A Minibinder for Cyanobacterial GrpE, Swap by Swap

We began with a helical minibinder of 75 residues, lying with its first and third helices against the protein GrpE from Cyanophyceae. Nothing here was measured for binding, and every structure and outcome came from a computational prediction.

The target sequence: MSQSPRDRIAQRRQLQKQQSQIFLELLPVLDDLDRACNHWQQAQQQQQQQPADSSNWWRRLFPWTTQPTPDHPGELNAVVKSAYDGVSLIRQSLLDILERQAVTPIDTLGYPFDPSQMNAMGREASPEAPPNTVIKEILKGYRWQDRVLREAQVIVAEATDHQSSSS

The starting binder: DDDEEEEEELELELIELLAEAVRFRKRRKKNPNPGAAAATREKLPKKLEKLEKKANPEQAAPYALVAIFFYIFIN

A model of the two together, with the target as the first chain:
Amino acid sequence: MSQSPRDRIAQRRQLQKQQSQIFLELLPVLDDLDRACNHWQQAQQQQQQQPADSSNWWRRLFPWTTQPTPDHPGELNAVVKSAYDGVSLIRQSLLDILERQAVTPIDTLGYPFDPSQMNAMGREASPEAPPNTVIKEILKGYRWQDRVLREAQVIVAEATDHQSSSS
Amino acid sequence: DDDEEEEEELELELIELLAEAVRFRKRRKKNPNPGAAAATREKLPKKLEKLEKKANPEQAAPYALVAIFFYIFIN
Repeated sequence: MSQSPRDRIAQRRQLQKQQSQIFLELLPVLDDLDRACNHWQQAQQQQQQQPADSSNWWRRLFPWTTQPTPDHPGELNAVVKSAYDGVSLIRQSLLDILERQAVTPIDTLGYPFDPSQMNAMGREASPEAPPNTVIKEILKGYRWQDRVLREAQVIVAEATDHQSSSS
Repeated sequence: DDDEEEEEELELELIELLAEAVRFRKRRKKNPNPGAAAATREKLPKKLEKLEKKANPEQAAPYALVAIFFYIFIN
């Protein structure tokens, strides 16, 4: 016999939950790629990185970056740039695939705090930013269509003191 | 257009395979079973290669890049 209206609603919710869970499972990979991009970007500024860091799983993606010290300084810079470019391409490719499925990052930095999409982990004084404005992003949040997959974790500006005699 | 619907289905299939790879890696960290790990390491690259061959040329390069990343990620 045909399903009741309650059964059809429950089935749609379950299917949506399954789809969102699939996207959710990829978000930590994006987080790791963001960290890897920052790592190699900092290496470009410092011109040297230690390959002995055991938390650097992404070094397996670029076996040429684990070789002994290059003979020339230009070779070291090229190795670091190649690793950064590779990680950046992987990150962007995964983001592009997800964005075609309507999975997009939540805008945070410089925007007003939005408790429907963000968690404030703390407040910091920021004389240049309006109160309740996001000044730091600790963890990226993501949406799927109009749903929040994962809230962003942010730090917001605290109200600045005013030197007003009228208060 | 049938081509656009087929591309969307291919992208969803890719996303599902990538999520499977992530779940496998999580399980491998908790329970390092060499037999199960070897079977998944063989099966997942074949599924990803099949998807790459179905994709049009504009999708093939990003699919291949992400597929290579996830192959290394699970090994």

On the binder's first helix, Ile15 rested among the target's Phe23, Ile97, Leu98 and Gln101. Nearby, binder Glu11 formed a salt bridge with target Arg100, and farther along, binder Arg23 paired with target Glu25. From the third helix, Phe69 reached the target's Val29, Leu33, Trp57, Leu61 and Ile90, while its neighbors Ile72 and Phe73 met target Arg60 and Trp57, respectively. Each mutant was built on the best design so far, the parent, and compared with it. The swaps always refer to binder residues.

The first mutant, I15L/A60Q, scored above the starting design. In the first helix, Leu15 kept the contacts with target Phe23, Ile97 and Leu98, gave up Gln101 and reached Leu26. Leucine branches farther from the backbone than isoleucine, which may have suited this hydrophobic patch. The backbone of binder Glu8 also gained a hydrogen bond to target Gln101. Position 60, in the third helix, had no lasting target contact with either residue, but the swaps were not tested apart. Both were carried forward.

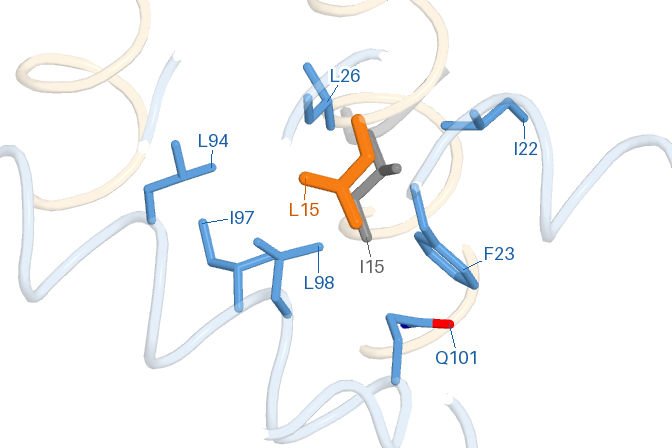
I15L, with the old side chain in gray, the new one in orange and target residues, including Phe23, Leu26, Ile97 and Leu98, in blue. Each close-up shows one of several predicted models, with close polar atoms joined by dashes; the text counts only contacts that most of the models share.

With E8V/L18F/R23T/R25W, all in the first helix, predicted affinity decreased sharply. In the parent, binder Leu18 had touched target Leu26, Arg23 had paired with target Glu25, and Arg25 had sat near the like charge of target Arg60. The mutant could not be placed reliably on the target, so there were no new contacts to read and no single swap to blame.

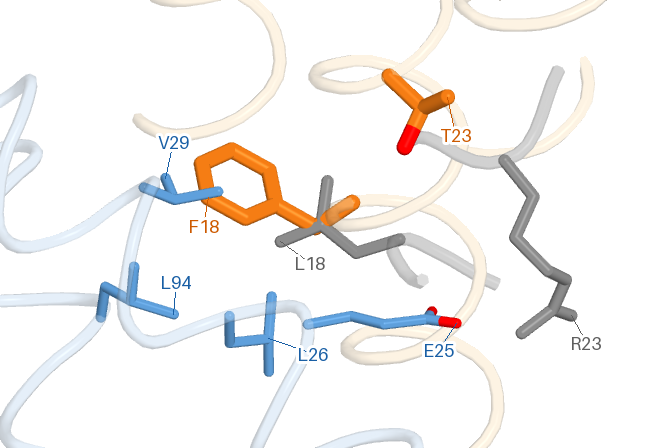
L18F and R23T, with target Glu25, Leu26, Val29 and Leu94.

E11K/L15I was predicted to be strongly deleterious, and it too lacked a trustworthy pose. Isoleucine at 15 had been compatible with a docked starting design, so suspicion fell on Lys11. It put a positive charge where the binder's glutamate had paired with target Arg100, plausibly turning attraction into repulsion.

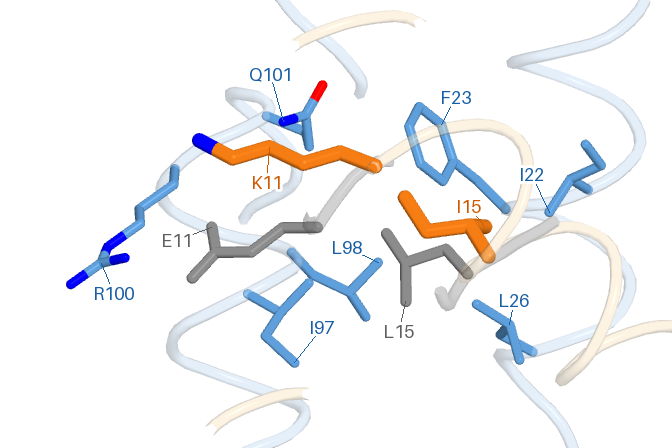
L15I and E11K, with target Phe23, Leu26, Ile97, Leu98 and Arg100.

The third-helix mutant F69H/I72L was less likely to bind, by the model. Phe69 had filled a broad nonpolar surface on the target, and Ile72 had lain against target Arg60 and Leu61, with a backbone hydrogen bond to Arg60. Neither replacement held a consistent contact, the binder shifted, and its Phe73 left target Trp57. A smaller, more polar histidine probably suited that surface poorly, though Leu72 may have contributed.

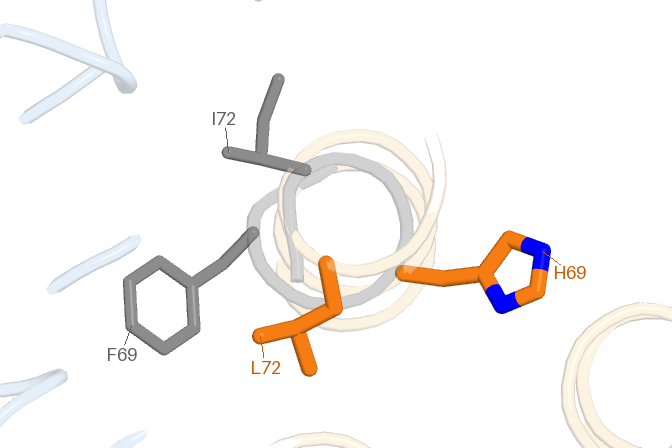
F69H and I72L, with the old binder overlaid on the new pose and no target residue near enough to draw.

The single swap E8F was expected to help. Early in the first helix, Phe8 preserved the backbone hydrogen bond to target Gln101 and added side-chain packing against it. Binder Leu12 also settled against Gln101, while Leu65 traded target Leu89 for Leu94. The ring may have covered this edge of the site better than a charged glutamate had. This mutant became the parent.

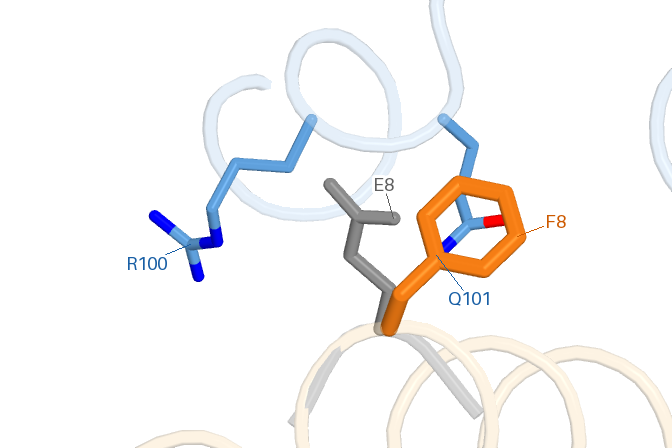
E8F, beside target Arg100 and Gln101.

Next came E6A/F8L/E58Y/P62L, which scored below the parent. Leu8 retained the backbone bond but leaned on target Arg100 instead of Gln101. In the third helix, Pro62 had packed against target Ile97, whereas Leu62 only grazed Ser93. Position 6 and loop position 58 stayed clear of the target. Either lost contact could have mattered.

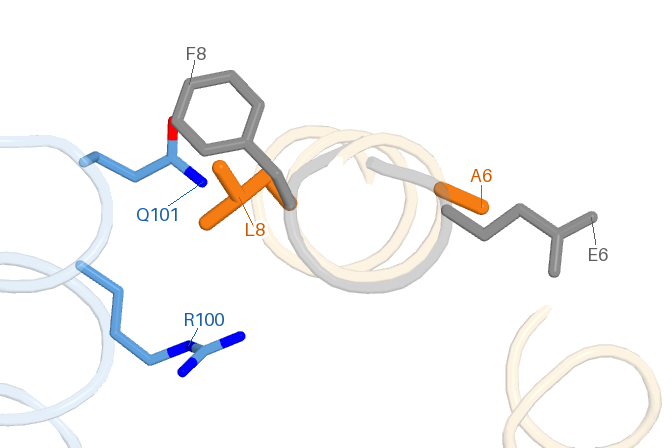
F8L and E6A, with target Arg100 and Gln101.

Predicted affinity also decreased for F8M/E16D/L18F/L65W. Met8 kept only the backbone bond, while Asp16 and Phe18 still met target Ile22 and Leu26, respectively. The larger rearrangement was in the third helix, where Leu65 had nestled against target Ile90, Ser93 and Leu94, and Trp65 touched Leu89 instead. The indole may have been too bulky for that spot, although it was not tested alone.

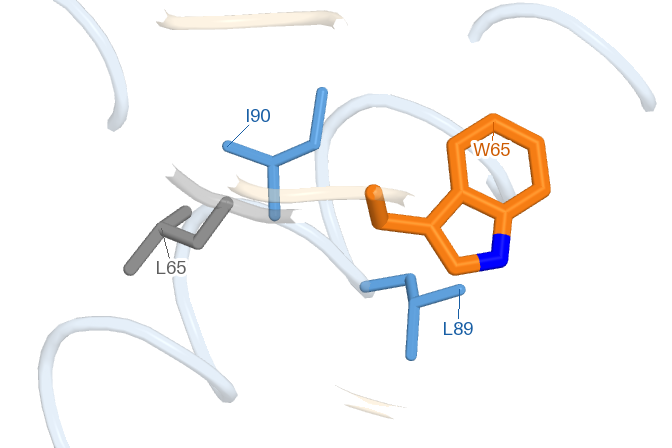
L65W, with the old binder overlaid on the new pose, near target Leu89 and Ile90.

A67I was predicted to be neutral. Neither side chain at this third-helix position engaged the target steadily. Other contacts were reshuffled: binder Phe69 picked up target Leu33, for example, while binder Leu65 let go of Ser93 and Leu94. The extra bulk brought no apparent net gain, and the parent stayed.

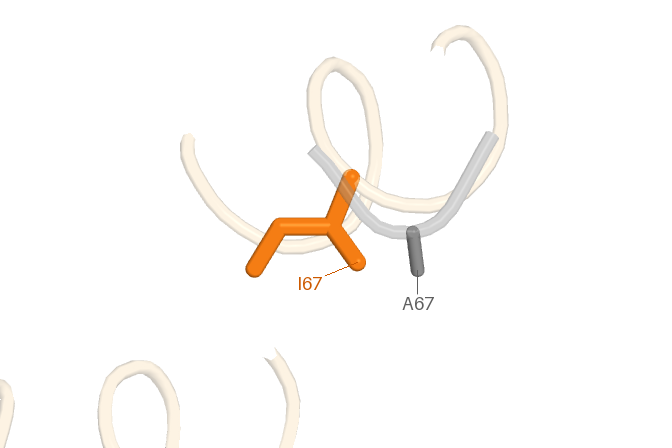
A67I, with no target residue close enough to show.

The mutant F8I/R23Q/Y63F/A64L was more likely to bind, by the model. Ile8 held the backbone bond to target Gln101 without the ring's packing. Gln23 still lay against target Glu25, with a hydrogen bond replacing the salt bridge. Positions 63 and 64, in the third helix, had no persistent target contact before or after. The contacts did not explain the gain, and no swap could be credited separately. All four entered the new parent.

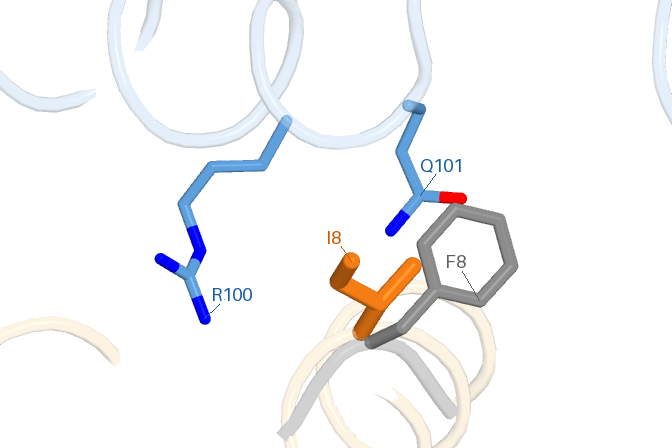
F8I, next to target Arg100 and Gln101.

E7F/F69Y was expected to hurt badly. In the first helix, Glu7 had formed a salt bridge with target Arg100, and Phe7 could only rest against it. Tyr69 kept target Val29 but exchanged Trp57 and Ile90 for Leu61, and binder Phe73 lost Val29. A hydroxyl is costly to bury among nonpolar groups, so either that or the missing charge pair could have been responsible.

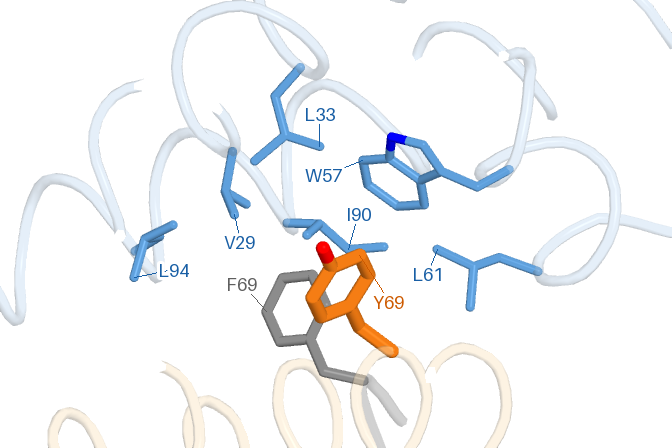
F69Y, among target Val29, Leu33, Trp57, Leu61, Ile90 and Leu94.

F73I, on its own, scored far below the parent. Near the end of the third helix, Phe73 had lain against target Val29 and Trp57, and Ile73 made no steady contact at all. Binder Ile72 also lost Trp57 and its backbone bond to target Arg60. Hydrophobicity alone was evidently insufficient, and the position seemed to need the reach and flat face of a ring.

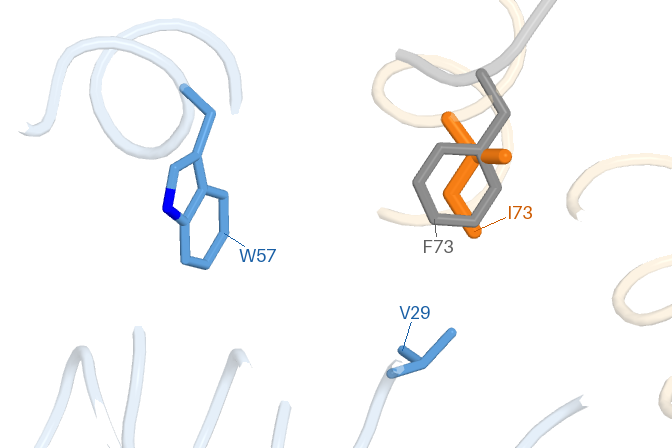
F73I, with target Val29 and Trp57.

For I8L/L48F, predicted affinity decreased. Leu8 again kept the backbone bond to target Gln101 and leaned on Arg100, while position 48, in the second helix, remained off the interface. Both mutants carrying Leu8 had fallen behind their parents, but neither isolated it, and an effect of Phe48 on the binder's own fold was possible.

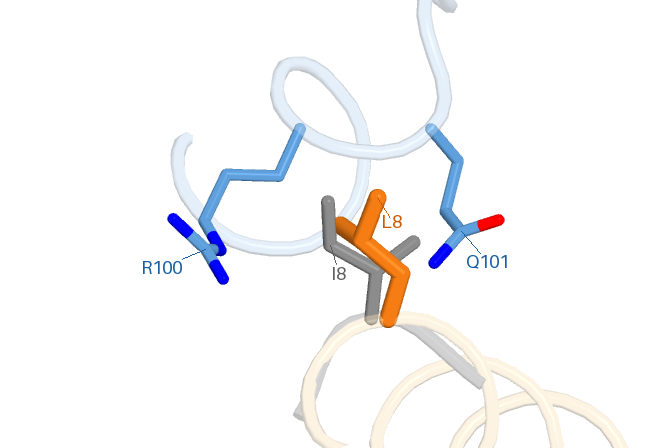
I8L, alongside target Arg100 and Gln101.

The model rated K26Q/P62M much less likely to bind. Lys26, in the first helix, had formed a salt bridge with target Glu25, and the neutral Gln26 no longer engaged the target. Met62 touched target Ile97, as proline had. The lost charge pair was the more visible explanation, though replacing a rigid proline could also have altered the third helix.

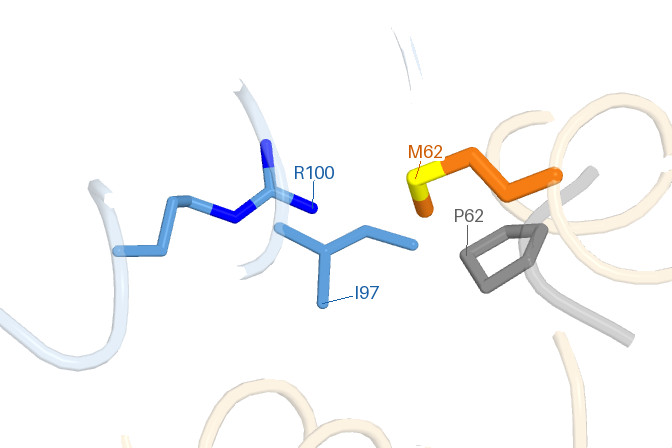
P62M, near target Ile97 and Arg100.

I8S/Q23Y was predicted to be highly deleterious. Ser8 kept the backbone bond and even added a further hydrogen bond to target Gln101. Tyr23, however, only brushed target Glu25, where glutamine had hydrogen-bonded. Binder Leu18, Arg25 and Pro62 also came away from target Leu26, Trp57 and Ile97, respectively. Whichever swap loosened the fit, the extra polar contact did not make up for it.

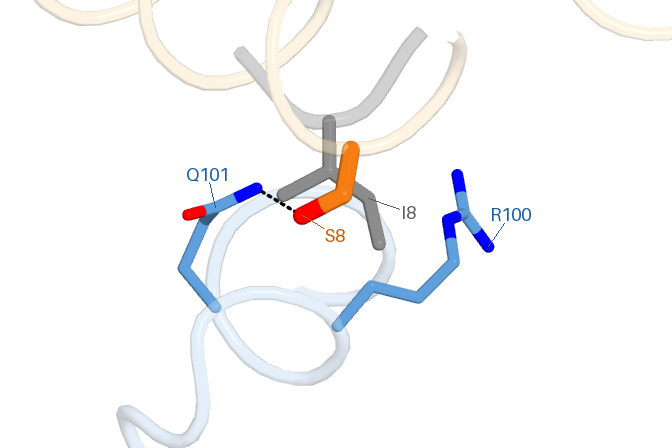
I8S, with target Arg100 and Gln101.

E11Y alone brought a large decrease in predicted affinity. Glu11 had both packed against target Arg100 and paired with its charge, and with tyrosine there the model found no dependable pose. Together with the earlier lysine mutant, this suggested that the position needed its acidic side chain.

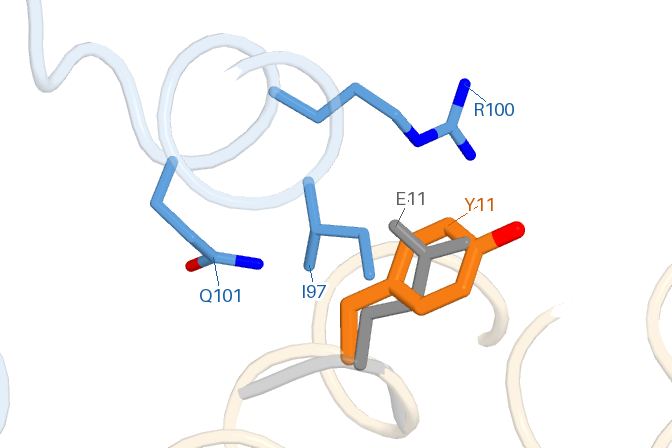
E11Y, overlaid on the earlier design's pose, with target Ile97, Arg100 and Gln101.

P57N scored below the parent. Neither residue at this loop position held on to the target, yet binder Leu65 lost target Ile90 and Leu94, and binder Ile72 lost Trp57. Binder Arg25 also moved near the like charge of target Arg60. The proline may have stiffened the loop and so helped to position the third helix.

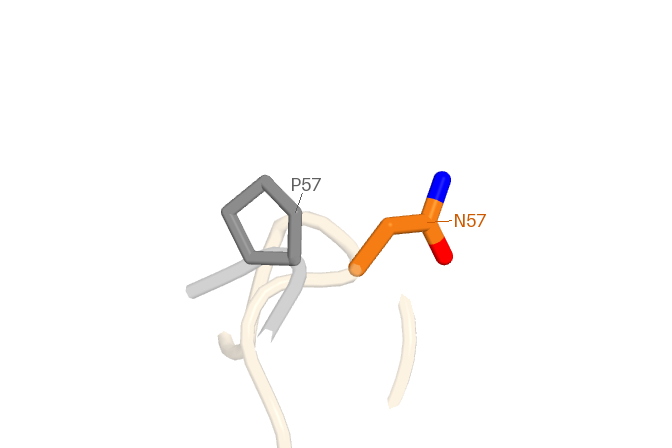
P57N, with no target residue within drawing range.

The best design overall was therefore the parent established by F8I/R23Q/Y63F/A64L. Relative to the start it carried E8I/I15L/R23Q/A60Q/Y63F/A64L. It scored far above the starting design, and its interface was predicted with confidence.

Its sequence: DDDEEEEIELELELLELLAEAVQFRKRRKKNPNPGAAAATREKLPKKLEKLEKKANPEQQAPFLLVAIFFYIFIN

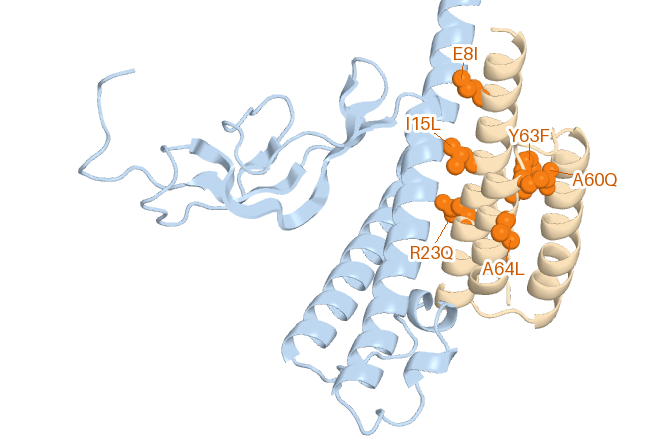
The whole final complex, with the target in pale blue, the binder in pale orange and the side chains that differ from the start as orange spheres.

What did this target want from a binder? The predictions favored a nonpolar center with polar partners around it. On the first helix, that meant Leu15 against target Leu26, Ile97 and Leu98, flanked by Leu12, Leu18 and Ala19. On the third, it meant Leu65 against target Ile90 and Leu94, with Phe69, Ile72 and Phe73 gathered around target Trp57. At the edges, they favored acidic Glu11 and probably Glu7 facing target Arg100, and Lys26 and a hydrogen-bond donor at 23 facing target Glu25. Position 8 bonded to target Gln101 through its backbone, and phenylalanine or isoleucine there appeared in improved designs.

The clearest things to avoid, judging by single swaps, were losing the acid at 11, the ring at 73 or the loop proline at 57. With less certainty, since these came in combinations, the predictions also argued against polar rings at 69, tryptophan at 65, tyrosine at 23, removing the charge at 7 or 26, and replacing Pro62.